The starting design was a three-helix minibinder of 87 residues, set against a DUF3168 domain-containing protein from Lactobacillaceae. All structures and binding outcomes described here came from computation, not measurement.

Target: MATSYDYSILYKTFSRLIKSRLNLVMIELYGNGKPPEPPFVAFDIVAPKIPTNYLEDDRTFEAVVSFTIYAKTKLQALNYCNQLRAVLGDLASRDIYEDNDIVMVERMQVQPRYVEESNNYAFMFGFDMRLRLWETYEDNGEGMIEHVKYKEDTK

Starting binder: SEVDRLEAQAAELRALMREVSERGKLEDREANEMQWILLMAKRRLRASAAARAAGESSPSEEERREIERLRREFEQSARFLRDKLAQ

This is the structural model for those sequences.
Amino acid sequence: MATSYDYSILYKTFSRLIKSRLNLVMIELYGNGKPPEPPFVAFDIVAPKIPTNYLEDDRTFEAVVSFTIYAKTKLQALNYCNQLRAVLGDLASRDIYEDNDIVMVERMQVQPRYVEESNNYAFMFGFDMRLRLWETYEDNGEGMIEHVKYKEDTK
Amino acid sequence: SEVDRLEAQAAELRALMREVSERGKLEDREANEMQWILLMAKRRLRASAAARAAGESSPSEEERREIERLRREFEQSARFLRDKLAQ
């Protein structure tokens, strides 16, 4: 049995949430693809595993993720970023986090950002979020994944 | 059963959180903490179900203590939210 965390869960969860609730495309910061036209959101996992604890049997850990709005004007970037921060903290989003075994433990303040590759291209505001997650022991065996899915549905 | 009670308490807490939030009284820190309790309960329920599927027919003492601790955390959180609704 191996322990690991599939960080693509974070990308998929936030990408779908941001598209459905704000109609914005989210990309990976520094990804290989061509960035879309602003406005859009860039996502980064800035601290993938913070050593935090604790309990002898506890597979929980924390991570920090970062969201940056790219937009054509400074006010547009700020306004979208404030909207994003508000949406990501509401109960509808928290229900989605719970379905994906994510807990948001802190939303940090919106700040202007600088990304050198995009200096002349867009204005940027962003914020970080601290998440509490857990590693799965499912392994990599097919049966364990099936059991997790089944048990979540029954209880 | 203890499992059924834990599930019922989680459902109650979610309903209370929604009600307090609709009145604009649910703070981020409170929501974050209560969602952590909900996740810990989900994790415990998942582990308990896996133990039963693996043939462990009765709960260990550690499992029982964890369930009882989570129930107390749910009771405390529910009381806190009910007090907010009464204001």

The binder's second helix supplied most of the interface. Its Ala31 and Gln35 lay against Arg94 on a target helix, while Asn32, Trp36 and Leu39 reached the neighboring strands around target Val103 and Val105. Charge pairs flanked this center: binder Asp28 with target Arg94 and Arg107, and binder Lys42 and Arg46 with target Asp101. From the first helix and the following loop, Arg14 met target Glu98, and Ser21 and Leu26 touched target Leu91.

Each mutant was made from the best design so far, called the reference, and compared with it.

## Mutant 1: E7W/E62D

This mutant scored about level with the reference and was not kept. Neither glutamate, in the binder's first and third helices, had a lasting contact with the target. The new tryptophan only grazed target Lys151, and the aspartate remained unengaged.

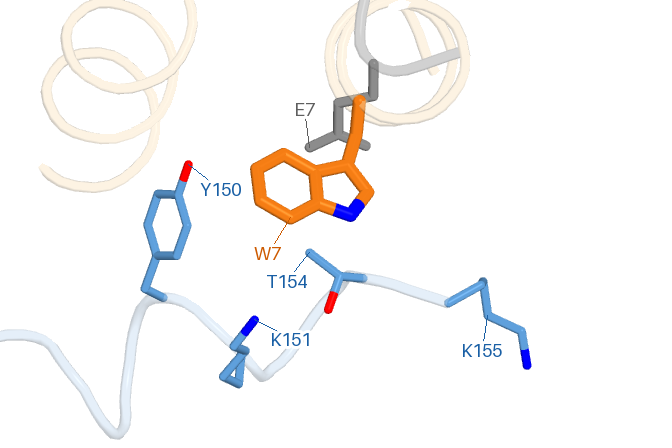
E7W near target Tyr150, Lys151, Thr154 and Lys155, with the old side chain in gray, the new one in orange and target residues in blue. These views use one predicted model apiece and draw its polar contacts as dashes; the text goes by what most predictions agree on, which may be fewer bonds.

## Mutant 2: A31G/Q35M/L45I

These mutations were predicted to impair binding severely and were discarded. Binder Ala31 and Gln35 had both rested on target Arg94, while Leu45 lay outside the interface. The mutant could not be placed reliably. Glycine removes a methyl group and destabilizes helices, a plausible cause, though the other mutations may have contributed.

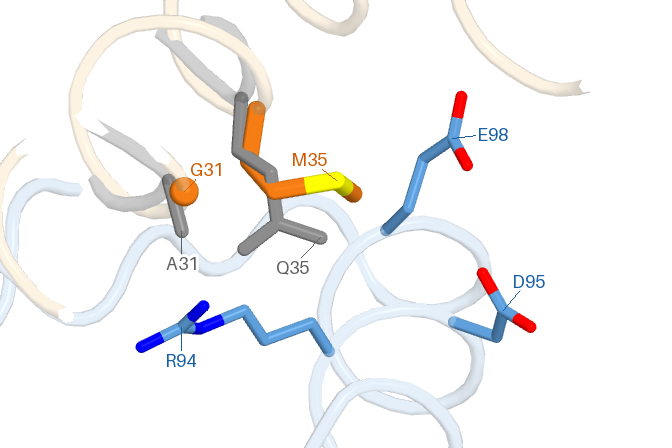
A31G and Q35M beside target Arg94, Asp95 and Glu98.

## Mutant 3: E7Q

Predicted binding was essentially unchanged by E7Q, so the reference stayed. Like the glutamate, the glutamine formed no stable contact, although binder Asn32 gained a hydrogen bond to the backbone of target Met104. Position 7 seemed to matter little.

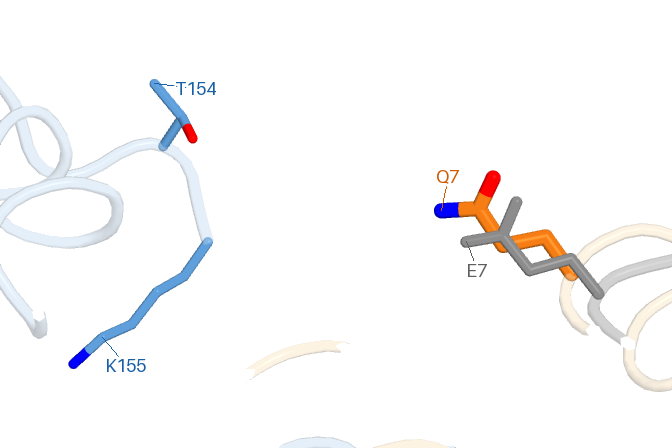
E7Q with target Thr154 and Lys155.

## Mutant 4: R14F

The R14F mutant was predicted to bind more weakly and was dropped. Binder Arg14 had formed a salt bridge with target Glu98, which an uncharged ring cannot do. The new pose was uncertain, but this lone mutation suggested that the acidic face of the target helix favors a positive partner.

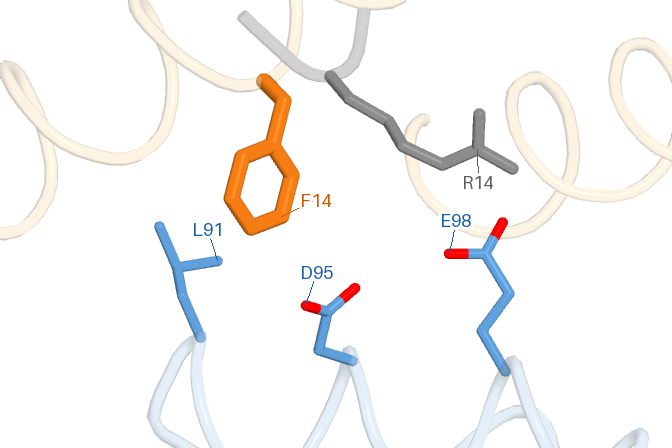
R14F near target Leu91, Asp95 and Glu98.

## Mutant 5: L26A/D28E/A53T

This combination scored below the reference and was set aside. Shortening the binder's loop residue Leu26 removed its contact with target Leu91. Binder Glu28 kept the salt bridges to target Arg94 and Arg107, and position 53 stayed clear of the target.

The pose shifted: binder Arg14 lost target Glu98 and binder Gln35 left target Arg94. New links, including binder Glu33 to target Arg132, evidently did not compensate. The lost hydrophobic contact may have started the movement, but it was not tested alone.

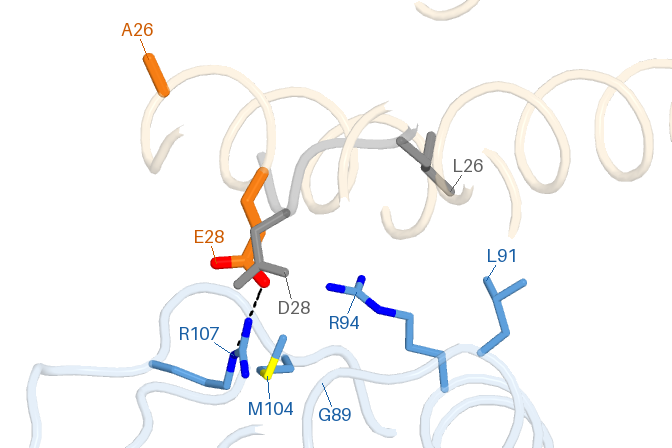
L26A and D28E with target Leu91, Arg94, Met104 and Arg107.

## Mutant 6: D28E/R46H

With D28E/R46H, predicted binding hardly differed, and neither mutation was retained. In a shifted pose, binder Glu28 lay against target Met104 and Arg107, keeping a salt bridge only to the latter. Binder position 46 exchanged its salt bridge to target Asp101 and its contact with Trp134 for contacts with Glu146 and Tyr150. Gains and losses may have balanced.

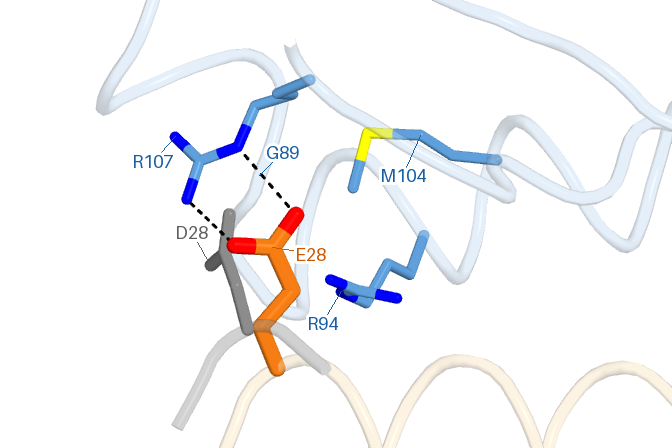
D28E among target Arg94, Met104 and Arg107.

## Mutant 7: D28E/Q35Y/R52E

Together these mutations were predicted to improve binding, and the mutant became the reference. Where binder Gln35 had touched only target Arg94, tyrosine spread across Leu91, Arg94 and Glu98 and hydrogen-bonded to Asp95. Its ring can cover the nonpolar stems of charged side chains while its hydroxyl meets a carboxylate.

Binder Glu28 paired with target Arg107, and position 52 made no contact. Since the earlier mutants carrying D28E had brought no gain, tyrosine was the likeliest contributor, though this remained an inference.

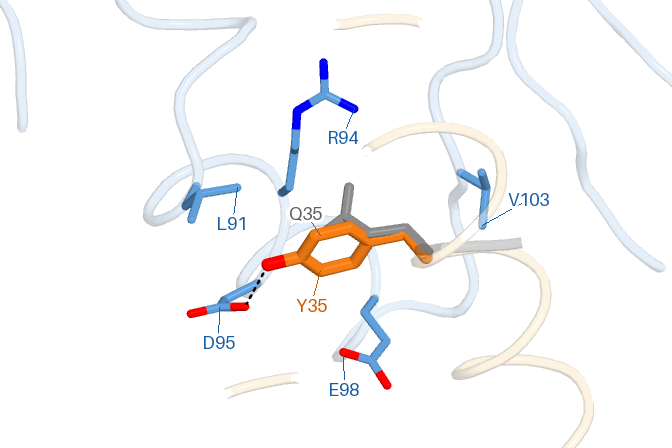
Q35Y against target Leu91, Arg94, Asp95 and Glu98.

## Mutant 8: K42Y/R43M

Much weaker binding was predicted for this pair, and it was rejected. Binder Lys42 had bonded to target Asp101 and the backbone of Glu98. Binder Arg43 had paired with target Asp57 and leaned on Trp134. No dependable pose emerged, perhaps because neighboring positive charges were removed together from an acidic region.

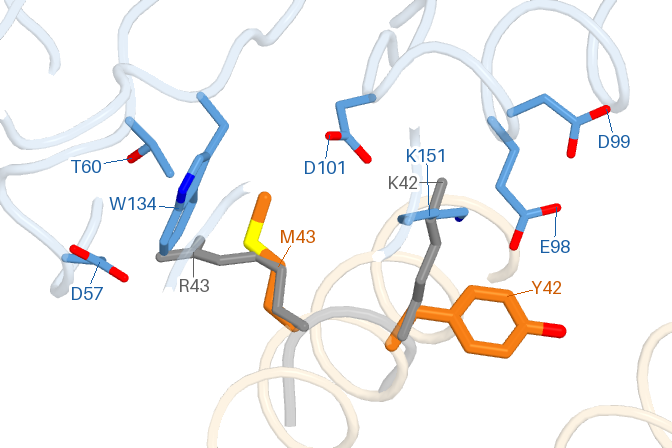
K42Y and R43M near target Asp57, Glu98, Asp101 and Trp134.

## Mutant 9: E28Q/Y35H/R46N

The mutant scored far below the reference and went no further. The neutral amides could not reproduce the salt bridges from binder Glu28 to target Arg107 and from binder Arg46 to target Asp101. Histidine also offered less reach than tyrosine toward target Asp95. With the placement unresolved, these possible causes could not be separated.

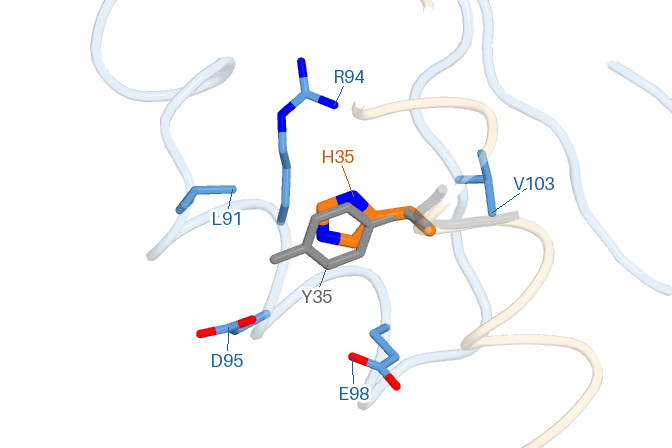
Y35H beside target Leu91, Arg94, Asp95 and Glu98.

## Mutant 10: R14N/L39R/K42Y

These mutations were predicted to impair binding greatly and were not carried forward. They removed the binder's salt bridges from position 14 to target Glu98 and from position 42 to target Asp101. They also put a charge where binder Leu39 had nestled against target Val103 and Trp134. Any of these could explain why no credible pose was found.

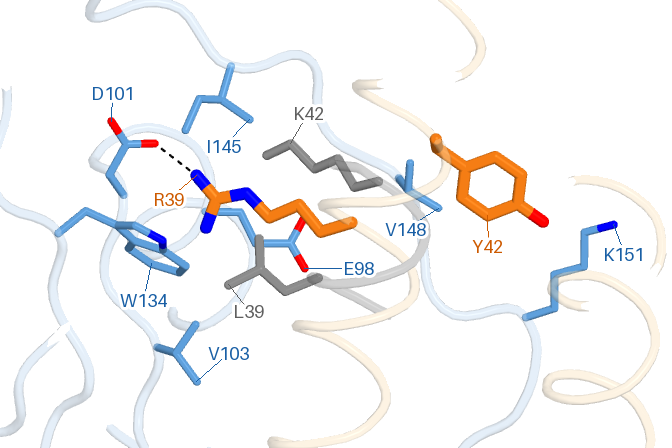
L39R and K42Y near target Glu98, Asp101, Val103 and Trp134.

## Mutant 11: Y35F/A50N

Y35F/A50N was predicted to bind more weakly, leaving the reference in place. Phenylalanine still covered target Leu91 and Arg94 but lost the hydrogen bond to Asp95 and the contact with Glu98. Binder position 50 touched the target in neither form, so the missing hydroxyl was the more probable explanation.

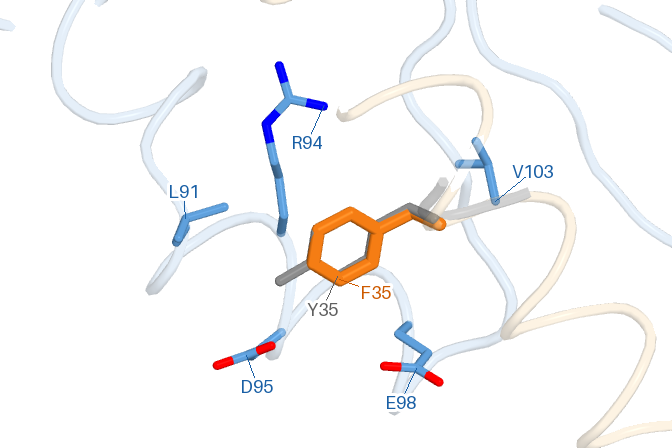
Y35F with target Leu91, Arg94, Asp95 and Glu98.

## Mutant 12: R18Y

On its own, R18Y scored far below the reference and was discarded. Binder Arg18, in the first helix, had formed a salt bridge with target Asp95. Tyrosine instead settled against target Asp90 and Leu91, and the binder moved. Its Leu26 and Tyr35 lost target Leu91, and its Ala31 lost target Arg94, although new polar links formed elsewhere. The arginine had apparently helped hold the binder in register.

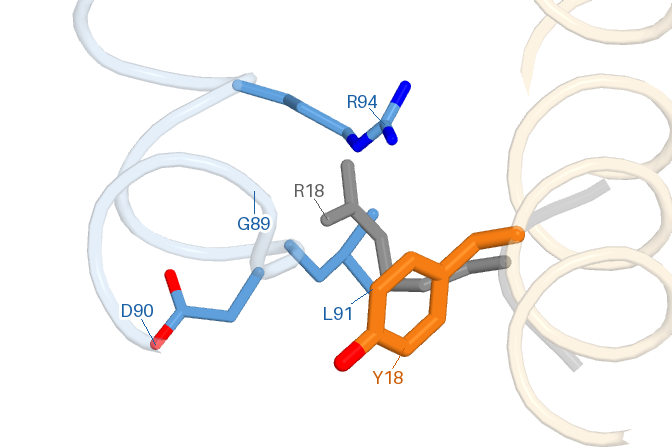
R18Y near target Asp90, Leu91 and Arg94, with the old binder laid onto the new pose.

## Mutant 13: M40R

M40R was predicted to improve binding and joined the reference. Neither side chain at this position in the binder's second helix engaged the target consistently, so the contacts did not explain the gain. Longer-range attraction to the acidic surface was one possibility.

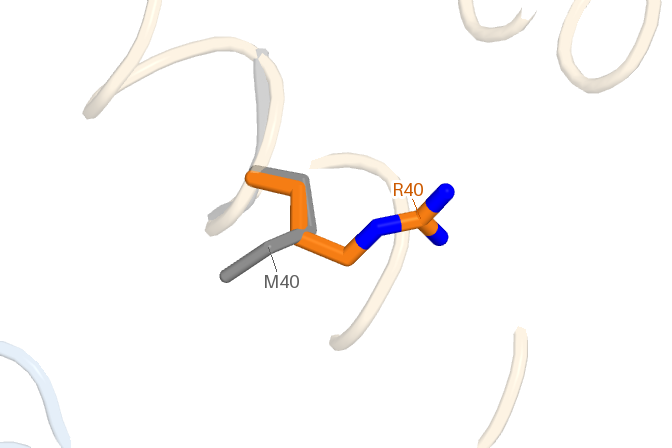
M40R, with no target residue close enough to be drawn.

## Mutant 14: S21N/L39V

This mutant was predicted to bind more tightly and became the reference. Binder Asn21 touched target Leu91, as serine had. At binder position 39, valine kept target Val103 and traded Asp101 for Glu98 and Trp134.

Nearby, binder Trp36 gained target Trp134, and binder Lys42 switched its salt bridge from target Asp101 to Asp99, losing its backbone hydrogen bond to Glu98. The smaller valine may have let the helix seat more snugly, but neither mutation was tested separately.

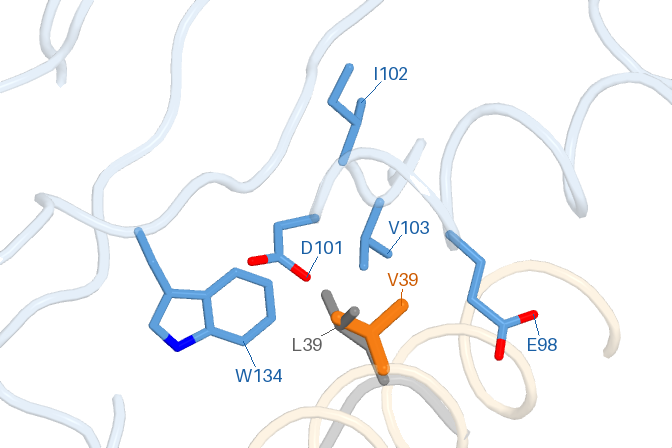
L39V among target Glu98, Asp101, Val103 and Trp134.

## Mutant 15: E28R/L38E

The pair scored far below the reference and was rejected. Binder Glu28 had held target Arg107 through both a salt bridge and a backbone hydrogen bond, while binder Leu38 only brushed target Glu98. The pose became unreliable. Each mutation brought like charges near each other, so repulsion was a reasonable explanation.

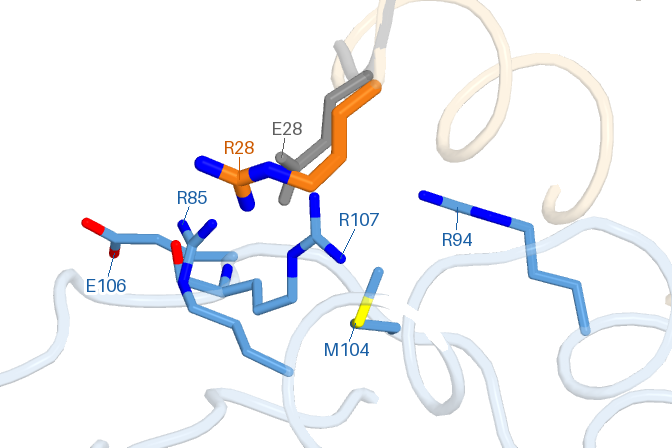
E28R near target Arg94, Glu106 and Arg107, with the mutant laid onto the earlier design's pose.

## The final design

The best design overall was mutant 14, carrying S21N/D28E/Q35Y/L39V/M40R/R52E. It was predicted to bind far more tightly than the start, with a confidently modelled interface.

Final binder: SEVDRLEAQAAELRALMREVNERGKLEEREANEMYWILVRAKRRLRASAAAEAAGESSPSEEERREIERLRREFEQSARFLRDKLAQ

In this model, binder Arg40 did touch target Trp134, and Arg69 in the binder's third helix paired with target Glu56.

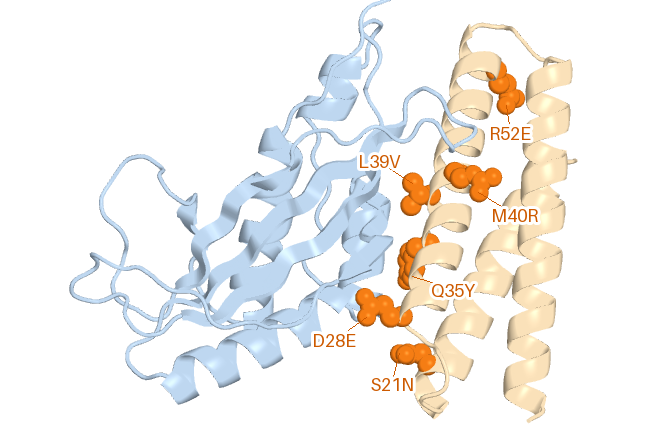
The final complex, with the target in pale blue, the binder in pale orange and side chains that differ from the start as orange spheres.

## What the target wants

The predictions favored a compact center on the binder's second helix: tyrosine at 35, with its hydroxyl toward target Asp95, and valine at 39 beside Trp36, over target Val103 and Trp134. Binder Leu26 covered target Leu91, Ala31 sat against target Arg94, and Asn32 hydrogen-bonded to target Arg94 and the Val105 backbone, although these positions were never varied alone.

Around that center, the predictions favored complementary charges. Binder Arg14 and Arg18 faced target Asp95 and Glu98, binder Lys42, Arg43 and Arg46 faced target Asp99 and Asp101, and an acidic residue at binder position 28 faced target Arg107. Arginine was also preferred to methionine at binder position 40.

The clearest changes to avoid were aromatic replacements for binder Arg14 or Arg18. Combinations that stripped several salt bridges, put like charges together, trimmed Leu26 or Ala31, or removed the Tyr35 hydroxyl were also predicted to weaken binding.